Engineer: What surface does this antibody Fv cover on its target, a bacterial thermonuclease family protein?

Target: MSSTAPSNSENDLYTYKAKITSVYDGDTVTANVDLGFKTWAHGEKIRLYRINTPEVRGVERPQGLISRDWLREKLMDKEVLIRTVRDKKGKYGRYLAEIFLDGVNINEQLVEEGLAEYKEY

Starting heavy and light chains: VH: EVKLVESGGGLVKPGGSLKLSCAASGFTFGDYAMSWVRQSPEKRLEWVAEVGFIRNFKYYPDTVTGRFTISRDNAKNILYLEMSSLRSEDTAMYYCTRPAMGGILVRVFDYWGQGTLVTVSA VL: DILLTQSPASLSASVGETVTITCRASENAGFFIAWYQQKQGKSPQLLVYNIDELAEGVPSRFSGSGSDTQFSLKINTLQPEDFGTYYCQHYFLRKYTFGGGTKLEIK

Predicted complex (target, then binder):
Amino acid sequence: MSSTAPSNSENDLYTYKAKITSVYDGDTVTANVDLGFKTWAHGEKIRLYRINTPEVRGVERPQGLISRDWLREKLMDKEVLIRTVRDKKGKYGRYLAEIFLDGVNINEQLVEEGLAEYKEY
Amino acid sequence: EVKLVESGGGLVKPGGSLKLSCAASGFTFGDYAMSWVRQSPEKRLEWVAEVGFIRNFKYYPDTVTGRFTISRDNAKNILYLEMSSLRSEDTAMYYCTRPAMGGILVRVFDYWGQGTLVTVSA
Amino acid sequence: DILLTQSPASLSASVGETVTITCRASENAGFFIAWYQQKQGKSPQLLVYNIDELAEGVPSRFSGSGSDTQFSLKINTLQPEDFGTYYCQHYFLRKYTFGGGTKLEIK
Repeated sequence: MSSTAPSNSENDLYTYKAKITSVYDGDTVTANVDLGFKTWAHGEKIRLYRINTPEVRGVERPQGLISRDWLREKLMDKEVLIRTVRDKKGKYGRYLAEIFLDGVNINEQLVEEGLAEYKEY
Repeated sequence: EVKLVESGGGLVKPGGSLKLSCAASGFTFGDYAMSWVRQSPEKRLEWVAEVGFIRNFKYYPDTVTGRFTISRDNAKNILYLEMSSLRSEDTAMYYCTRPAMGGILVRVFDYWGQGTLVTVSA
Repeated sequence: DILLTQSPASLSASVGETVTITCRASENAGFFIAWYQQKQGKSPQLLVYNIDELAEGVPSRFSGSGSDTQFSLKINTLQPEDFGTYYCQHYFLRKYTFGGGTKLEIK
């Protein structure tokens, strides 16, 4: 069999439907995550993987609100796909994930919009 | 040294089409968004197109939407602007520009080419 | 869209003088104001961004200031190479707006 694509659906094992219920800042949201079998993880905190946005407190607040408000306009109350990095919460009680809206990776779109920068883990 | 060199300008009749090119060198082209800014005969500056560098999304003001198409060839380091349904108000010097990457929400143009002239006249 | 009105439209000054060029925004512009210099026959060059941050290589005789809807570019002790046209620009989320320009001529 040719290796024309990664066929093992590894990304699909960590991909869930979700509804965004709040946006705290440009890289932190809360979602209700559909686990299937009539089971939902309610109020899950999601940290957008590989990016950083300005803080919504302190001296960065004006810039932080701009990134937050953009993300809020984009995602609030929307059904999205989330793809978690490992199926575990980090040390701050948040899942690290990428968010997809209508096939568009929002983590990447934030960077292209100049609203976030890449962050190394 | 960053260098942007435009070409493809010329005289065209209203309703006509042109394709502009911008050859880029001196930086990693695929790491930057790229834009076109034009300057009218009255010396007014107007941004007319931008293409991203990660997803290559394309952005336009209402004045040119549906008539202009920006694109890029990262293998050749060339930025393009296809213009159609040209009008007399499209007469301008067209500059290839590189948006800065020097911080979140900093969207200024730190490098400009020398421009290519487009004249739309009956 | 935000509108930028520059004043004066033209200005004559002598070498060694200090001049101030203003840019008025139709609504609160935040800190998203830049200034460009265009010498005759050349393309624009960035001078100032984020109101008061000098671009690399720009002499300290240039300074930006302002807030809300009123912004200024000050040029101390004019040099012969400072004559040309100056543009302010507002930039926000791929909405780019330029002022009409201020032509600075030698007296």

Analyst: Mainly two helices and the neighbouring loops. Heavy CDR-H2 meets the acidic helix bearing target Glu112 and Glu113, CDR-H3 covers target Gly114 to Glu117, and light-chain phenylalanines rest on target Gln63 and Ile66. Numbering is sequential along each chain. All structures and outcomes here are computed, not measured.

Engineer: Would heavy R55F+F57T+M101I with light R94K be a gain or a loss for binding?

Analyst: A large predicted gain, making this candidate the reference. Heavy Phe55 keeps the backbone hydrogen bond to target Glu112 and adds packing against Val104, Glu108, Gln109 and Glu112. Heavy Thr57 trades Val104 contact for another bond to Glu112. Heavy Ile101 makes no steady contact, and light Lys94 gives up arginine's salt bridge to Glu113. Better coverage of the helix plausibly outweighs that loss, though no mutation is isolated.

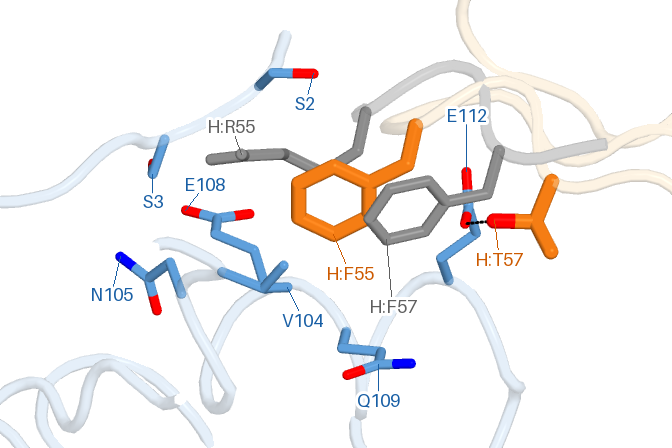
Heavy R55F+F57T near target Val104, Gln109 and Glu112, with old side chains gray, new ones orange and target residues blue. Dashes in these pictures mark polar contacts in a single prediction; only those that persist from model to model count as bonds in the text.

Engineer: Would heavy I54V+F55K+R107G with light K94Y tighten or loosen the grip?

Analyst: Loosen it greatly, the prediction says, leaving no reliable pose. In the reference, heavy Ile54 nestles against target Glu108, Val111 and Glu112. Shortening it while removing the adjacent ring may strip away too much packing.

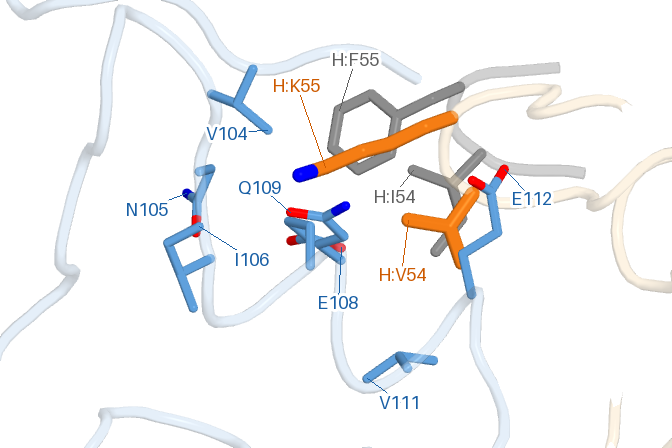
Heavy F55K+I54V overlaid on the reference pose, near target Glu108, Val111 and Glu112.

Engineer: Is binding gained or reduced with heavy I54L and light F31S+F92Q+L93F?

Analyst: Sharply reduced in the model, with no convincing placement. Light Phe31 and Phe92 cover target Pro62, Gln63 and Ile66, which smaller polar residues probably do poorly. Heavy Ile54 and light Leu93, which touches target Leu115, also change shape.

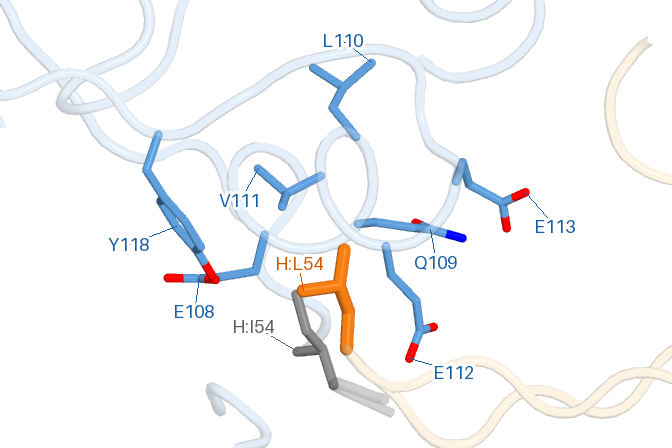
Heavy I54L superimposed on the reference pose, beside target Glu108, Val111 and Glu112.

Engineer: Is heavy I54F+T57A+L105R with light K94L deleterious?

Analyst: Yes, strongly so by prediction, and the pose is uncertain. Alanine lacks the hydroxyl heavy Thr57 offers target Glu112. Arginine puts charge where heavy Leu105 meets target Gln63 and Ile66, and phenylalanine may crowd heavy Ile54's site.

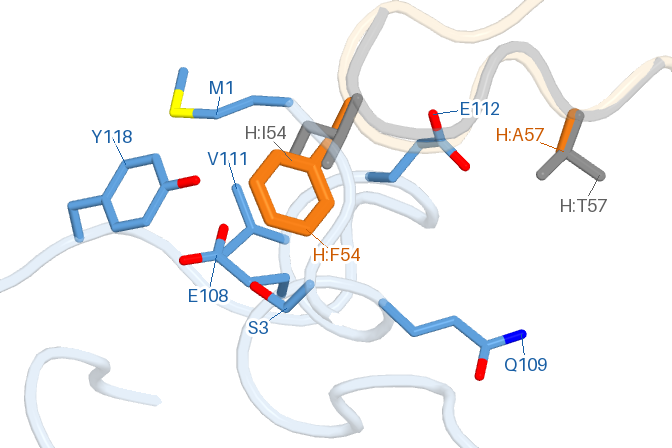
Heavy I54F+T57A placed on the reference pose, near target Glu108, Val111 and Glu112.

Engineer: Is heavy F53L+N56Y+Y59W+L105K expected to increase affinity?

Analyst: No; a large decrease is expected, and the pose shifts. Heavy Trp59 touches target Glu113 without tyrosine's hydrogen bond, although heavy Leu53 and Tyr56 bond to Glu112 through their backbones. Heavy Lys105 loses leucine's packing and backbone bond to target Gly114, while heavy Ile104 leaves target Thr53, Leu115 and Ala116. Charge may dislodge this hydrophobic loop tip.

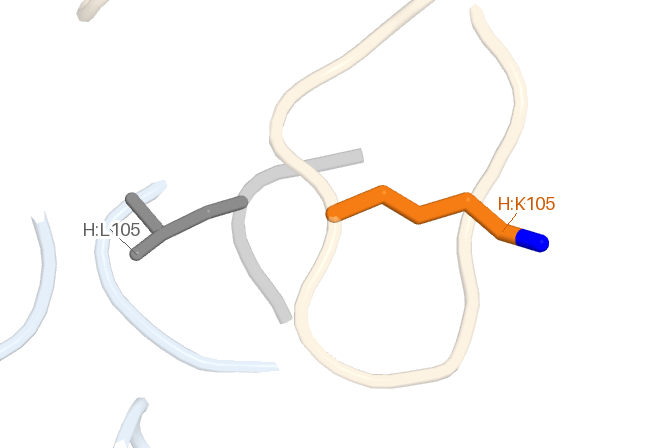
Heavy L105K, with the old binder laid onto the new pose and no target residue near enough to draw.

Engineer: Would heavy I54W+F55L+Y59F+R107Y be a gain or a loss?

Analyst: A large predicted loss, without a dependable pose. Heavy Phe59 lacks the hydroxyl that bonds to target Glu113. Tryptophan may be too bulky at heavy 54, and leucine may cover less helix than heavy Phe55.

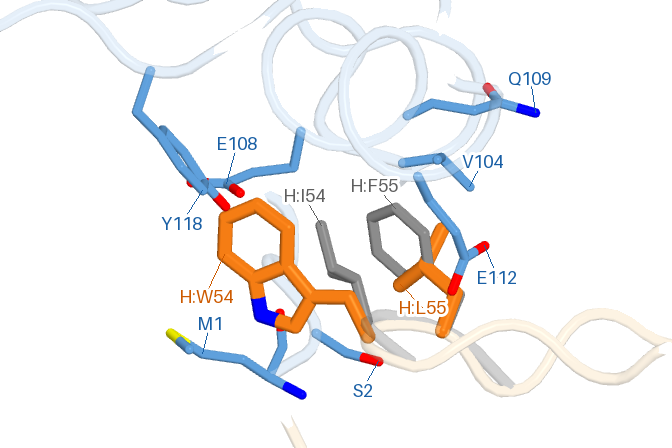
Heavy I54W+F55L overlaid on the reference pose, near target Val104, Glu108 and Glu112.

Engineer: Would heavy F55G+T57Y+I104P+R107K tighten or loosen the grip?

Analyst: Loosen it markedly in the model, which finds no trustworthy arrangement. Glycine removes heavy Phe55's ring, and tyrosine may overreach heavy Thr57's bond to target Glu112. Proline constrains the loop where heavy Ile104 spans target Thr53, Pro54 and Leu115 to Glu117.

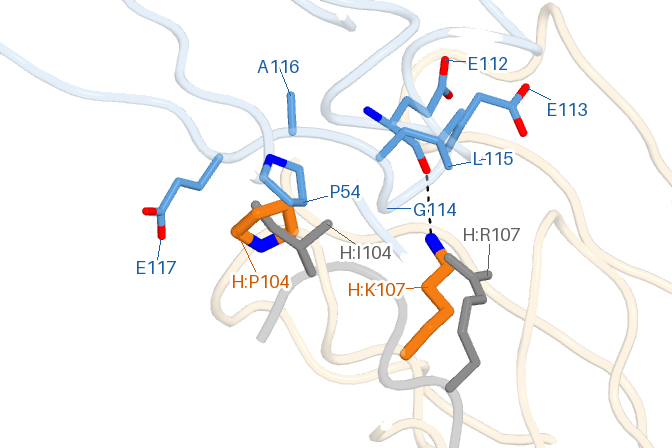
Heavy I104P+R107K, with target Pro54 and Glu112 to Glu117.

Engineer: Is binding gained or reduced with heavy F55R and light G30L+F31Y+K94R?

Analyst: Greatly reduced, as predicted, with the pose unresolved. Both starting arginines return, so positive charge facing the acidic helix seems insufficient. Losing heavy Phe55's packing is one explanation, but the CDR-L1 mutations could contribute.

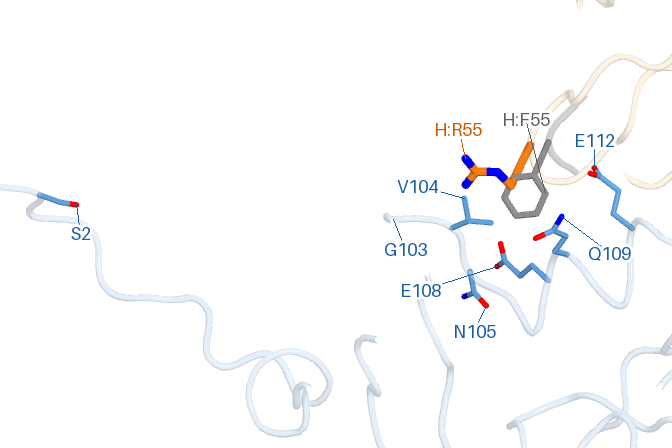
Heavy F55R near target Val104, Glu108, Gln109 and Glu112.

Engineer: Is heavy G52S+F53M+N56S with light F32G deleterious?

Analyst: Yes, severely in the prediction, and no firm pose emerges. The heavy mutations may distort the loop around target Glu112, while light Gly32 has no ring to cover target Ile66.

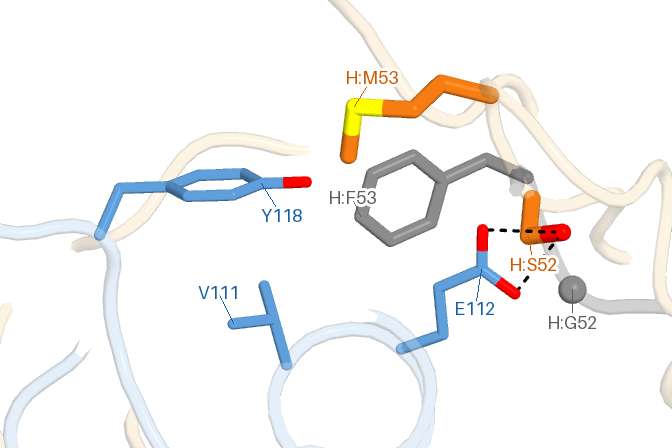
Heavy F53M+G52S near target Val111, Glu112 and Tyr118.

Engineer: Is heavy G30S+G102L with light G30M+A55F expected to increase affinity?

Analyst: Yes, an increase is expected, and this becomes the reference. Light Met30 reaches target Ile66, where glycine makes no steady contact. A flexible hydrophobic side chain suits that patch, but the other three, despite lacking steady contacts, may help indirectly.

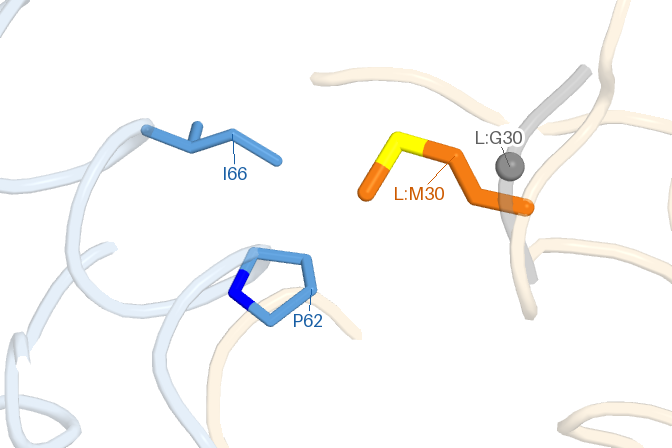
Light G30M beside target Pro62 and Ile66.

Engineer: Would heavy F53Y+F55N+Y59R with light F31Y be a gain or a loss?

Analyst: A large predicted loss. Heavy Asn55 hydrogen-bonds to target Gln109 and heavy Arg59 forms a salt bridge with Glu113, but the aromatic packing at both positions disappears. Heavy Tyr53 keeps only its backbone bond, light Tyr31 stays on target Gln63, and light Lys94 loses its contacts. Exposed polar pairs compete with water and may not repay lost packing.

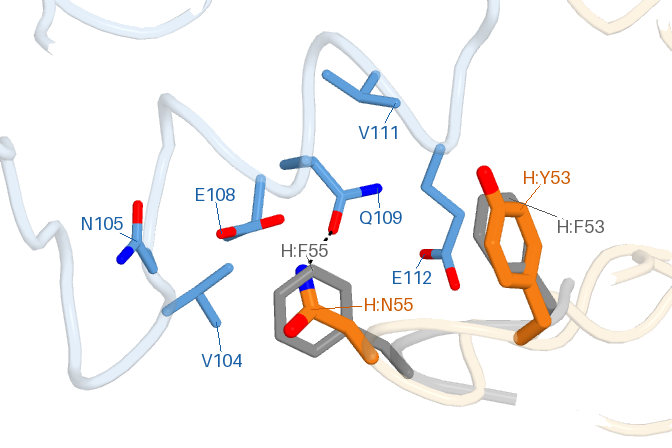
Heavy F55N+F53Y near target Val104, Gln109 and Glu112.

Engineer: Would heavy K58Q+P99T+G103K+R107T tighten or loosen the grip?

Analyst: Tighten it, by prediction, so this is the new reference. None of these positions steadily touches the target before or after, though heavy Ile101 now meets target Gly114. CDR-H3 may settle differently; direct contacts don't explain the gain.

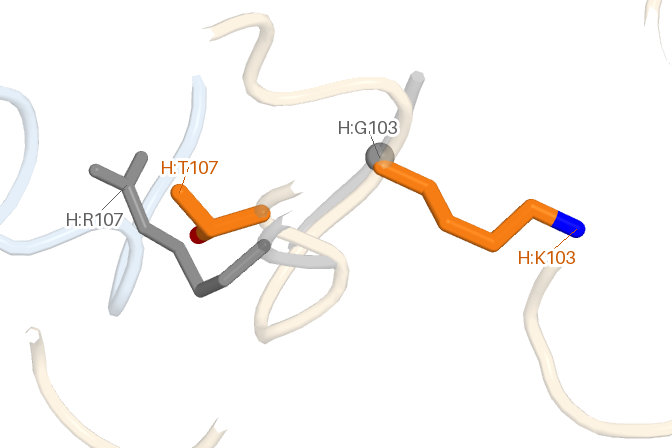
Heavy R107T+G103K, with no target residue within drawing range.

Engineer: Is binding gained or reduced with heavy T57R+T99P+I101F and light K94R?

Analyst: Much reduced in the model. Heavy Arg57 loses threonine's bond to target Glu112 and approaches target Lys74, a likely repulsion. Heavy Asn56 also loses its backbone bond to Glu112. Heavy Phe101 still touches target Gly114, and light Arg94's salt bridge to Glu113 doesn't rescue the candidate.

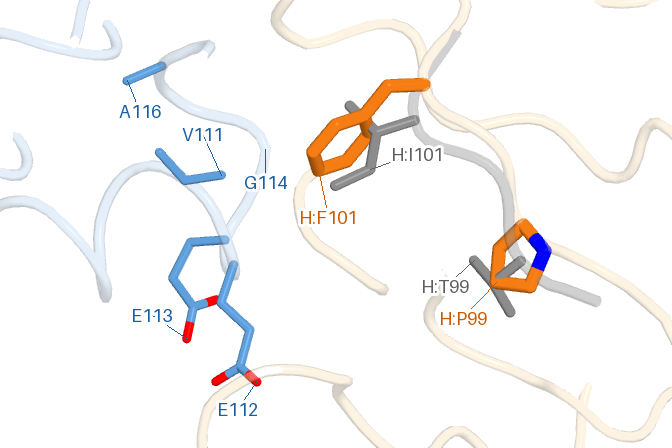
Heavy I101F+T99P, with target Val111 to Gly114 and Ala116.

Engineer: Is heavy F55G+I101Q+I104P with light K94R deleterious?

Analyst: Yes, the predicted harm is large. Heavy Gly55 only grazes target Glu112, heavy Ile54 loses Glu108 and Val111, and heavy Pro104 misses Thr53 and Leu115. New contacts, including heavy Gln101's bond to the target Ala116 backbone, apparently cannot compensate.

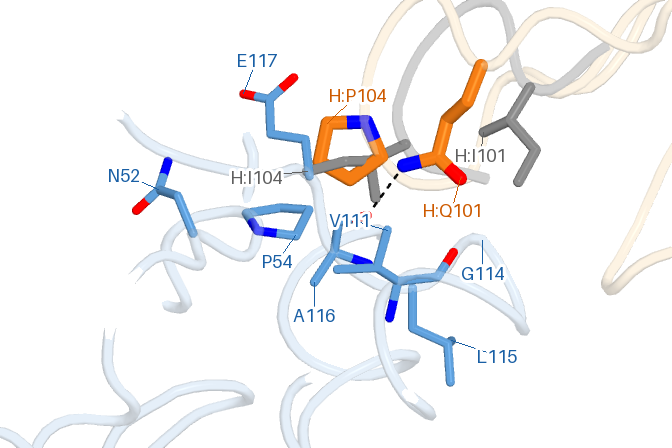
Heavy I104P+I101Q near target Pro54 and Gly114 to Glu117.

Engineer: Is heavy Y59N+I104K+L105H with light K94Y expected to increase affinity?

Analyst: No; a steep decrease is expected, with no credible pose. The hydrophobic CDR-H3 tip turns polar, and both residues contacting target Glu113 are replaced, probably weakening two patches together.

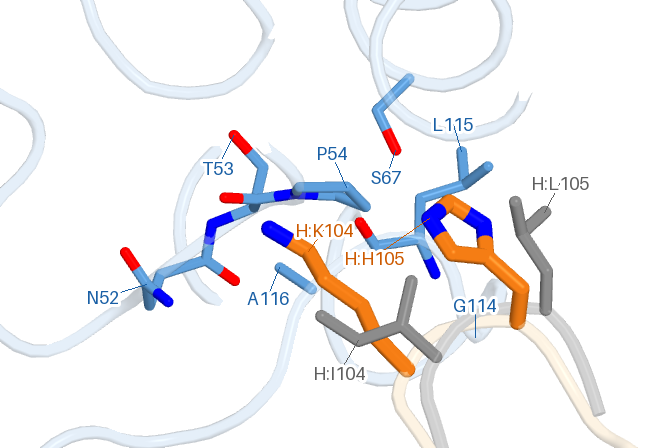
Heavy I104K+L105H laid onto the reference pose, near target Thr53, Pro54 and Leu115.

Engineer: Which candidate comes out best?

Analyst: The one adding heavy K58Q+P99T+G103K+R107T to the two earlier improvements. Its predicted binding is far better than the start's, with a confidently modelled interface.

Its sequences: VH: EVKLVESGGGLVKPGGSLKLSCAASGFTFSDYAMSWVRQSPEKRLEWVAEVGFIFNTQYYPDTVTGRFTISRDNAKNILYLEMSSLRSEDTAMYYCTRTAILKILVTVFDYWGQGTLVTVSA VL: DILLTQSPASLSASVGETVTITCRASENAMFFIAWYQQKQGKSPQLLVYNIDELFEGVPSRFSGSGSDTQFSLKINTLQPEDFGTYYCQHYFLKKYTFGGGTKLEIK

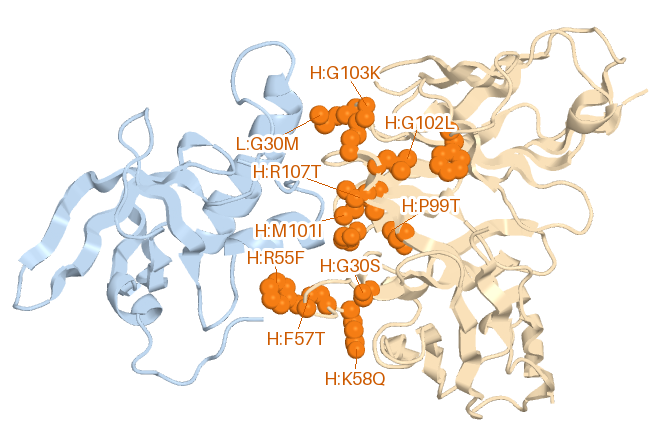
The final complex, with the target pale blue, the binder pale orange and side chains differing from the start as orange spheres.

Engineer: What does this target want from a binder?

Analyst: The predictions favor hydrophobic packing around a hydrogen-bonded target Glu112. That means heavy Phe53, Ile54 and Phe55 against its helix, backbone bonds from heavy 53 to 56, a small hydroxyl at heavy 57, and heavy Tyr59 and light Lys94 by target Glu113. They also favor aliphatic heavy Ile104 and Leu105 around the target's Gly114 loop, light Leu93 on target Leu115, and light Met30, Phe31, Phe32 and Phe92 over the Ile66 helix.

They disfavor resizing heavy Ile54, losing heavy Phe55's ring, charge or proline at heavy 104 and 105, positive charge near target Lys74, and trading packing for salt bridges. Since mutations come in groups, each preference is an inference.